Substitutions in a minibinder against a Neisseria meningitidis SIR2-like protein

The target was the SIR2-like domain-containing protein of Neisseria meningitidis.

Target sequence: MSSTISWDVSLIDALARRQAVVMLGAGVSRNSTNEHGMRPKTWKDFLETCANQLDKPNVVKSLIDKNDFLTACELIKRSMARTKFDKLIKDEFNAGFVPAEIHEEIFKLDQAIIISPNFDSIYETYARQKTNGSILVKSYKDKDIAKYIRGGDNRLIIKSHGSARACP

Starting binder sequence: MSKLLDDDYYLVFIGAEYVPEYFSKNAFFITPKNDKLDEEYFKELTKNVKSLLQAYEEFKRRS

Computed backbone of the complex, before any changes:
């Protein structure tokens, strides 16, 4: 039984000052369904799917079993054509998933910085609609990212592992 | 990514499948007790975020 959570005052204070950074895990994305009732795969399930397409999947599967998803993902990307990997991401995560109630609740927290390690674009799509396009979506690899983090006034969504949207 | 954030940021992880070791300082994790990522997980996660939002909005009204 989940009891009513007594939230730490320091957390609430940080949210009120817009000094919290919210990271959206796969559990958030899994709240969404598409018209076929399917939900986006977790990192683990997606990486297993990719590994099964490799000629020599054993090292990658061992990394997945150890929850070393970043290393597994990097090895997959080095083991197949980039266009093939991008197609696998697009086919899985650009499949019509609709924002869920949780995305609205997260948006209402009104934090300046959201980090999304997920491959899907569900949250940023929702946020763009709600702000009439006035959000800023950046990759963690962008050279000017530190400038936008320090800016503080924008809603900044940082994509840390890529996106299913057709963006190079 | 943690390299771009100073120690003054409060990290909030919502529904994390895996927690990076590097983000342990000033961090809060919103994760249901159920770790199976099933229907009950999704409902409880949403409920917990709504509870946080409610507390946050009440705090703002009082300030």
């Amino acid at each position: 039984m989940s009891s009513t959570i007594s939230w730490d005052v320091s957390l609430i204070d940080a949210l009120a000052r817009r000094q919290a950074v919210v990271m959206l895990g796969a559990g958030v994305s899994r709240n969404s369904t598409n018209e076929h009732g399917m939900r986006p795969k977790t990192w683990k399930d997606f990486l297993e799917t990719c590994a099964n397409q490799l000629d020599k999947p054993n090292v990658v599967k061992s990394l997945i079993d150890k929850n070393d998803f970043l290393t597994a993902c990097e090895l997959i990307k080095r083991s197949m054509a980039r266009t093939k990997f991008d197609k696998l991401i697009k086919d899985e995560f650009n499949a019509g998933f609709v924002p869920a109630e949780i995305h609205e609740e997260i948006f209402k927290l009104d934090q300046a910085i959201i980090i999304s390690p997920n491959f899907d674009s569900i949250y940023e799509t929702y946020a763009r609609q709600k702000t009439n396009g006035s959000i800023l979506v950046k990759s963690y690899k962008d050279k000017d990212i530190a400038k936008y983090i320090r800016g503080g006034d924008n809603r900044l969504i940082i994509k840390s592992h890529g996106s299913a949207r057709a963006c190079p | 990514m943690s390299k771009l954030l100073d120690d003054d940021y409060y990290l909030v992880f919502i529904g994390a499948e895996y927690v990076p070791e590097y983000f342990s300082k000033n961090a809060f994790f919103i994760t249901p007790k159920n770790d199976k990522l099933d229907e009950e997980y999704f409902k409880e996660l949403t409920k917990n975020v709504k509870s946080l939002l409610q507390a946050y909005e009440e705090f703002k009204r009082r300030s």

Every structure and every effect on binding described here was computed, not measured.

1. The first design combined I14H, E39K and E44K, and predicted affinity fell sharply. In the binder's first strand, Ile14 had packed against target Val22, Val28 and Ile106 and formed backbone hydrogen bonds with Met23 and Gly25. The more polar histidine kept none of these. Helical Lys39 lost the salt bridge to target Arg39, while position 44 had no steady contact either way. The lost packing and the charge reversal may both have contributed.

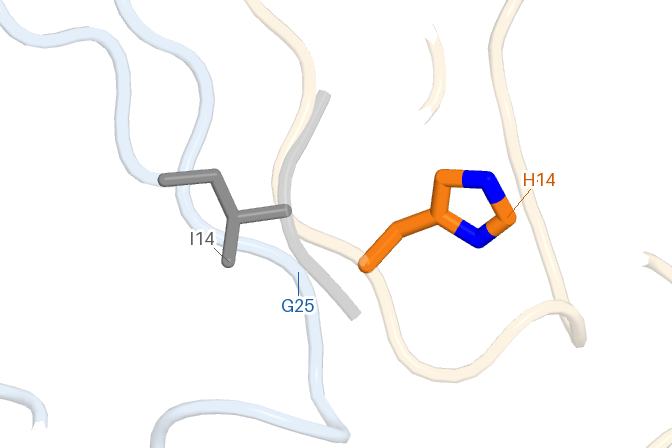
I14H near target Gly25, with the old binder laid onto the new pose (old side chain gray, new orange, target residues blue). Throughout, dashed lines are the polar contacts of just the one model drawn; the discussion ignores those that don't recur across predictions.

2. L11F, F13Y and T46P were together predicted to be neutral. The new strand residues still rested on target Val21 and Met23, suggesting room for aromatic variation. In the binder's helix, Pro46 gave up threonine's hydrogen bond to target Asn31 and its packing on Glu101, but retained Ile102.

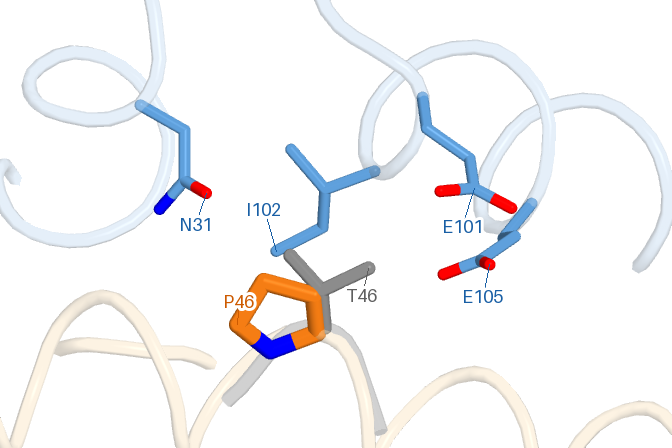
T46P with target Asn31, Glu101, Ile102 and Glu105.

3. With Y18G, Y41E and E44H, predicted affinity stayed about level. Glycine removed the loop ring that had touched target Asn67 and Phe69, helical Glu41 lost contact with target Gly27, and His44 stayed clear of the interface. Neither tyrosine appeared essential.

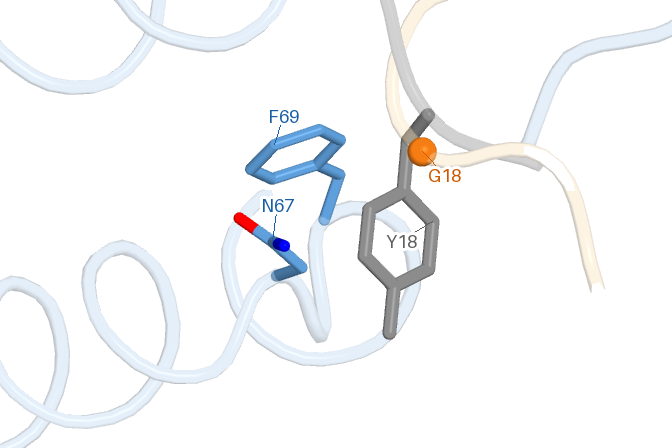
Y18G with target Asn67 and Phe69.

4. A design bearing L11H, E44Q and F59V was about as likely to bind as the parent sequence, by the model. His11 only grazed target Val21, and Gln44 found no partner. Late in the helix, the smaller Val59 kept target Ile12 but lost Ala16, so these sites seemed to tolerate reduced packing.

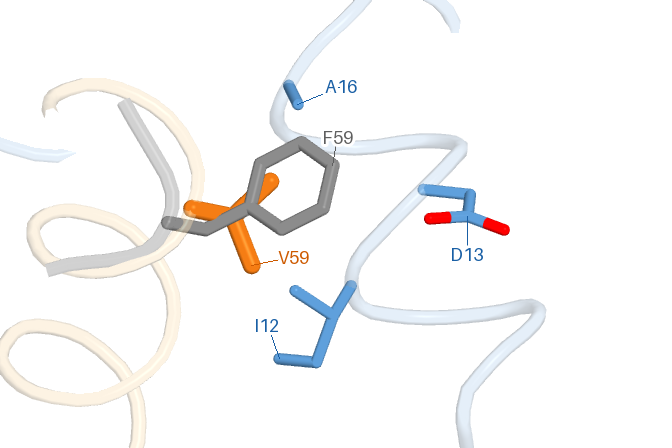
F59V with target Ile12, Asp13 and Ala16.

5. Y10E, V12D and E39V were predicted to be strongly deleterious, and no reliable binding pose emerged. Binder Tyr10 had covered target Ser10, Leu11, Ala14 and Ala20, while Val12 had packed on Val22 and paired its backbone with Val21 and Met23. Burying carboxylates on this largely nonpolar surface would probably be costly. Valine at 39 also could not form the salt bridge to target Arg39.

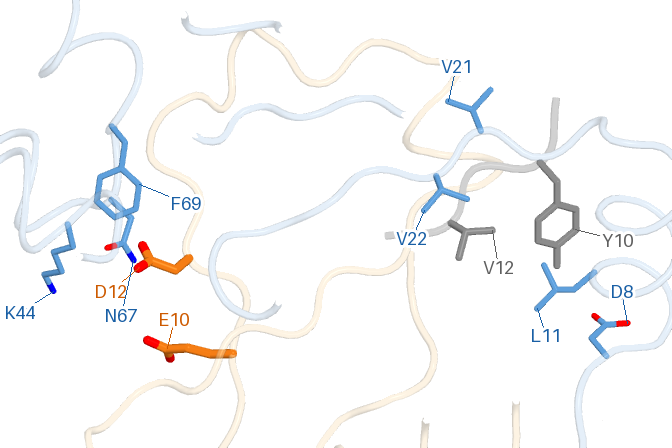
Y10E and V12D laid onto the earlier design's pose, with target Asp8, Leu11, Val21 and Val22 among the residues drawn.

6. On introducing L4P, F28Y and F42L, predicted affinity rose. Loop residue Pro4 lost leucine's contacts with target Ile145 and Ile149. Tyr28, in the second strand, still packed on target Trp7 and Leu11, and helical Leu42 still met Arg30, Asn31 and Arg39. Binder Leu37 newly packed and hydrogen-bonded against target Arg30, perhaps accommodated by the smaller residue at 42, though no substitution could be credited alone. This design became the parent sequence.

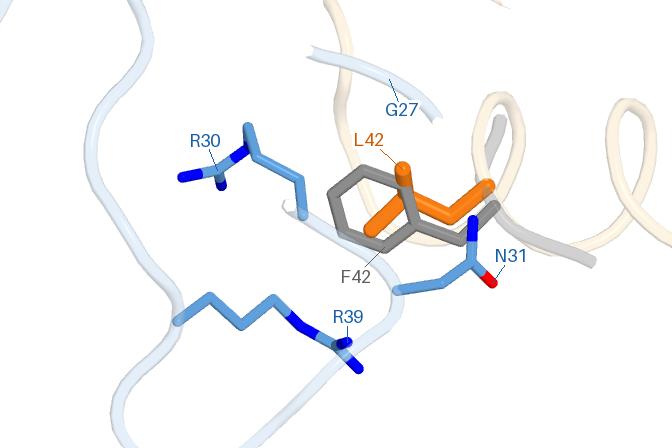
F42L with target Gly27, Arg30, Asn31 and Arg39.

7. M1R, Y9R and Y10P left predicted affinity essentially unchanged. Position 1 remained out of contact. In the loop before the first strand, Arg9 exchanged packing on target Ala20 and Ile113 for a hydrogen bond to the Ile149 backbone. Pro10, lacking an amide hydrogen, lost the backbone bond to target Gln19, along with packing on Ser10 and Leu11, but still held Ala14, Ala20 and Val21.

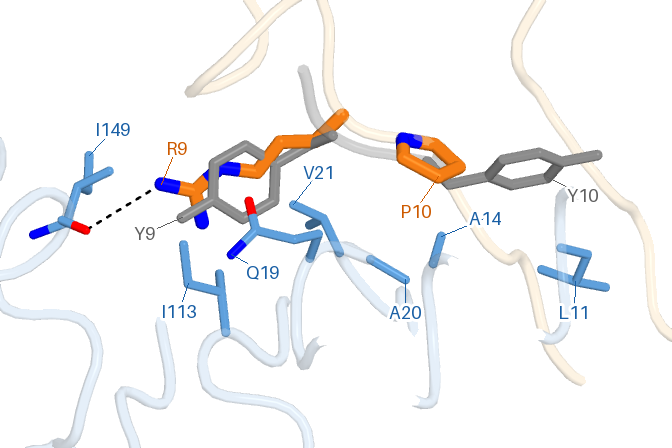
Y10P and Y9R with target Leu11, Ala14, Gln19, Ala20, Val21, Ile113 and Ile149.

8. Y10W, Y28D and L42Y made the binder less likely to bind, by the model. Trp10 added contact with target Asp8 and a hydrogen bond to the Ser10 backbone, and Tyr42 hydrogen-bonded to target Arg30. However, Asp28 lost target Trp7, and binder Glu17 lost hydrogen bonds to Thr42 and Trp43. A short, charged side chain beside target Leu11 was one plausible liability.

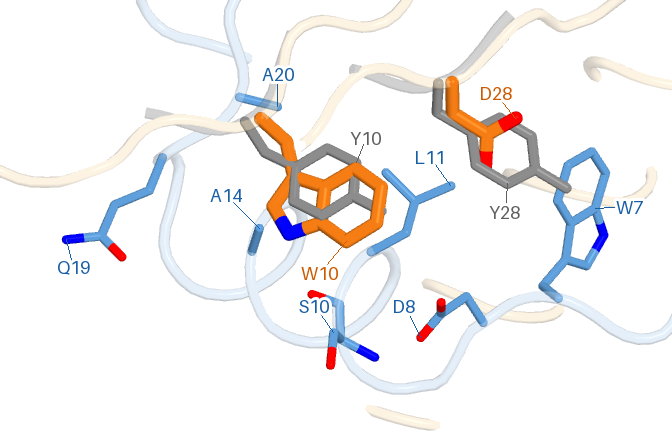
Y10W and Y28D with target Trp7, Asp8, Ser10, Leu11, Ala14, Gln19 and Ala20.

9. The combination of D8A, L11Y and V49T was predicted to be neutral. Position 8 stayed at the fringe of target Gln19, and Tyr11 preserved packing on Val21. Helical Thr49, shaped much like valine, kept target Ile102 while losing Glu105.

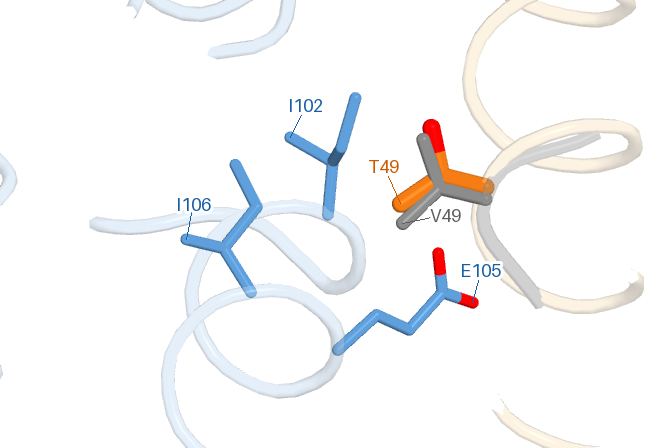
V49T with target Ile102, Glu105 and Ile106.

10. Y41F, L42E and F59Y lowered predicted affinity. Phe41, like tyrosine, scarcely reached target Gly27, and Tyr59 added a hydrogen bond to Asp13. Glu42 formed salt bridges with target Arg30 and Arg39, but lost Asn31, and binder Leu37 no longer packed on Arg30. Exposed ion pairs may have been poor compensation for nonpolar packing.

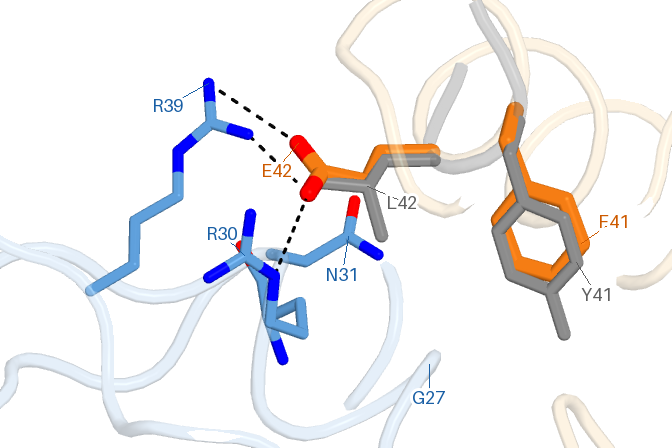
L42E and Y41F with target Gly27, Arg30, Asn31 and Arg39.

11. The substitutions I14Y, Y41T and L42E were predicted to be deleterious. Tyr14 maintained the backbone pairing but lost packing on target Val22, Val28 and Ile106, suggesting that the ring did not fit this site. Thr41 had no steady contact, and Glu42 again bridged both target arginines without a net benefit to the design.

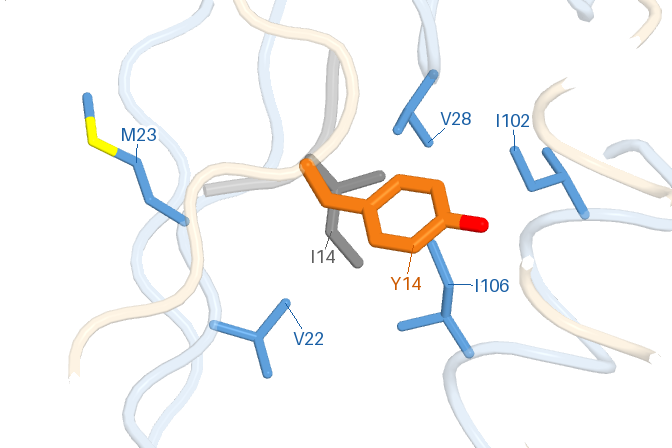
I14Y with target Val22, Met23, Val28, Ile102 and Ile106.

12. Predicted affinity held steady with Y9M, K47N and F59V. Met9 kept target Gln19 but shed Ala20, Val21 and Ile113, Val59 touched only Ile12, and helical position 47 remained outside the interface. The aromatic rings at 9 and 59 thus seemed dispensable.

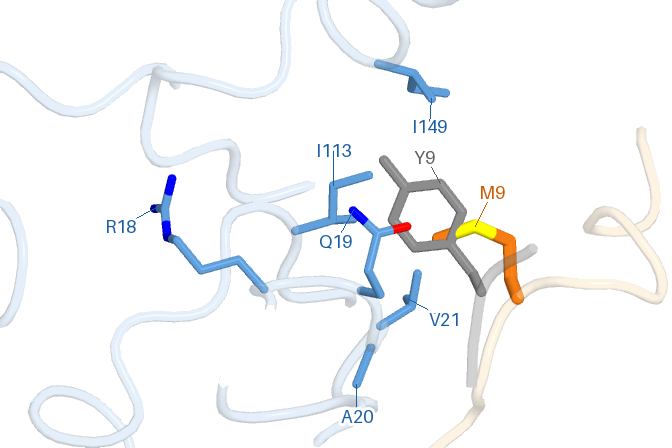
Y9M with target Arg18, Gln19, Ala20, Val21, Ile113 and Ile149.

13. With I14V, Y28L and L53I, binding became less likely, by the model. Val14, one carbon shorter than isoleucine, kept its backbone bonds and target Val28 but no longer reached Val22 or Ile106. Leu28 lost target Leu11, whereas helical Ile53 preserved leucine's partners. Underfilling at 14 or 28 was a plausible cause.

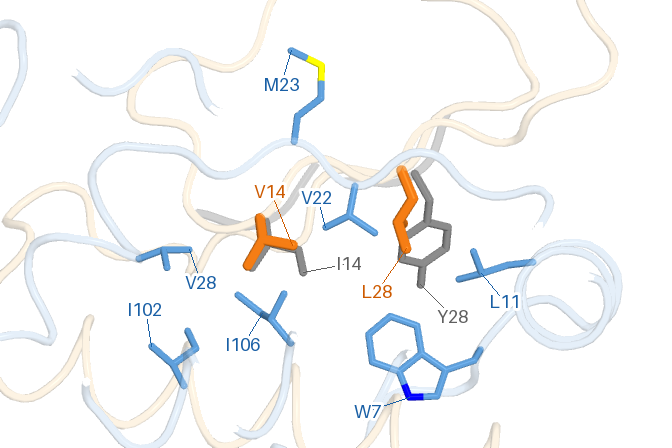
I14V and Y28L with target Trp7, Leu11, Val22, Met23, Val28, Ile102 and Ile106.

14. Predicted affinity fell with Y10F, Y41L and L45M. Phe10 reproduced tyrosine's contacts, Leu41 withdrew from target Gly27, and helical Met45 added Val28 to Gly27 and Ile102. Elsewhere, binder Leu37 lost its hydrogen bond to target Arg30, but the contacts offered no clear explanation.

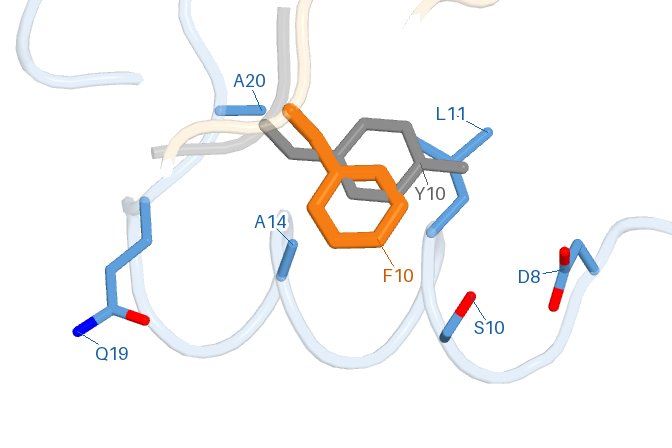
Y10F with target Asp8, Ser10, Leu11, Ala14, Gln19 and Ala20.

15. V12Y, K50R and Y56L together had a deleterious predicted effect. Tyr12 touched target Met23 but lost both the packing on Val22 and the backbone bonds to Val21 and Met23. In the helix, Arg50 added a salt bridge to target Glu105, and Leu56 kept its packing but lost the hydrogen bond to the Leu109 backbone. Disrupted strand pairing seemed the likeliest cause.

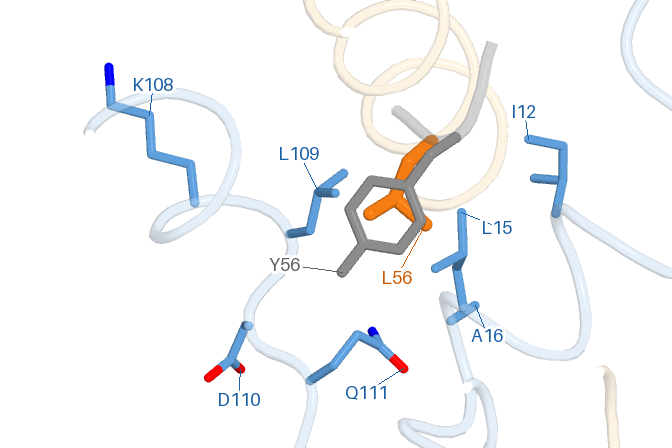
Y56L with target Ile12, Leu15, Ala16, Lys108, Leu109, Asp110 and Gln111.

16. Y10P, F23P and Y56T were predicted to be beneficial. Pro10 packed on target Leu11, Ala14 and Ala20 and kept its backbone bond to Val21. Loop residue Pro23 made no steady contact, and Thr56 retained target Leu15 and Ala16 but released Leu109. Binder Tyr28 traded target Trp7 for packing and a hydrogen bond with Asp8. The prolines may have stiffened their loops, but Y10P had also appeared in neutral design 7, and the source of the gain remained uncertain. This design became the parent sequence.

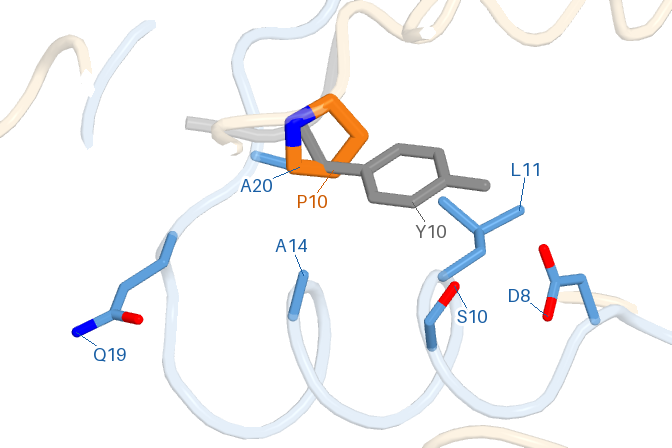
Y10P with target Asp8, Ser10, Leu11, Ala14, Gln19 and Ala20.

17. N48D, Q54E and F59Y, all in the helix, had no appreciable effect on predicted affinity. Asp48 still packed on target Ile5, Glu54 lost Ser2, and Tyr59 again hydrogen-bonded to Asp13. This result suggested that F59Y had not driven the decline in design 10.

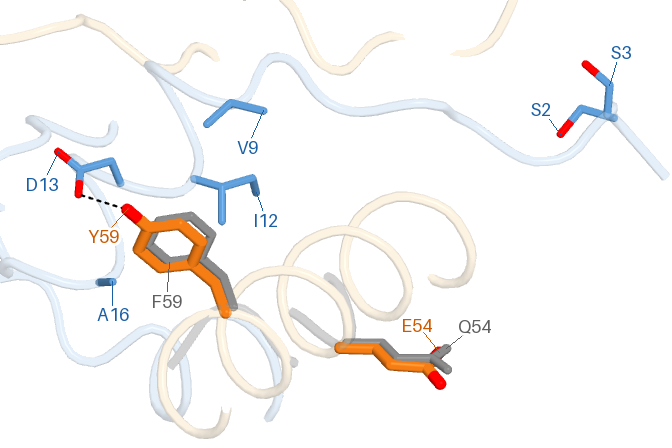
F59Y and Q54E with target Ser2, Ser3, Val9, Ile12, Asp13 and Ala16.

Design 16 was the best overall, with a confidently modelled interface and a predicted affinity far above that of the starting binder. It carried L4P, F28Y and F42L from design 6, together with Y10P, F23P and Y56T.

Final binder sequence: MSKPLDDDYPLVFIGAEYVPEYPSKNAYFITPKNDKLDEEYLKELTKNVKSLLQATEEFKRRS

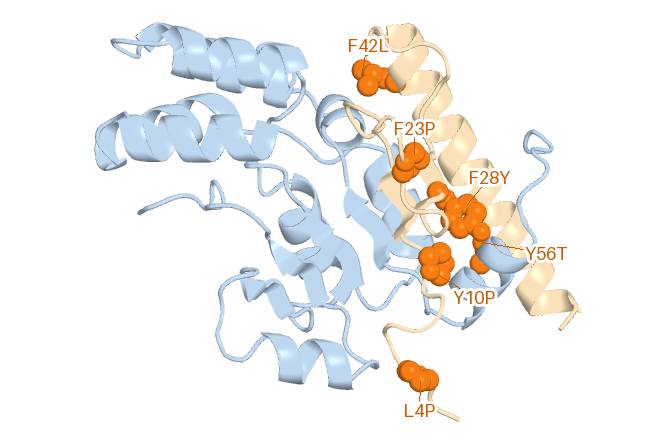
The final complex, with the target pale blue, the binder pale orange and side chains differing from the start shown as orange spheres.

Although substitutions were always made in groups, the predictions favored a consistent core: a binder strand paired with target Val21 to Gly25, carrying the branched, nonpolar side chains of Val12 and Ile14. Every design that altered either residue lost predicted affinity, whether the replacement was polar, aromatic or smaller. Beside this strand, the best design used proline at 10 against target Ala14 and Ala20, and tyrosine at 28 against Asp8 and Leu11. Its Glu17, never varied, hydrogen-bonded to target Thr42 through Lys44.

Along the binder's helix, the predictions favored leucine at 42 over glutamate or tyrosine, and keeping Glu39 opposite target Arg39, although that residue changed only alongside core positions. Leu45, Val49, Leu52 and Leu53 supplied nonpolar packing across target Val28, Ile102, Leu15 and Leu109, and a small threonine sufficed at 56. Binder positions 9, 11, 18, 44 and 59 tolerated change. The choices to avoid were charge on the nonpolar surface by the strand, bulk that broke backbone pairing, and new hydrogen bonds or salt bridges gained at the expense of core packing.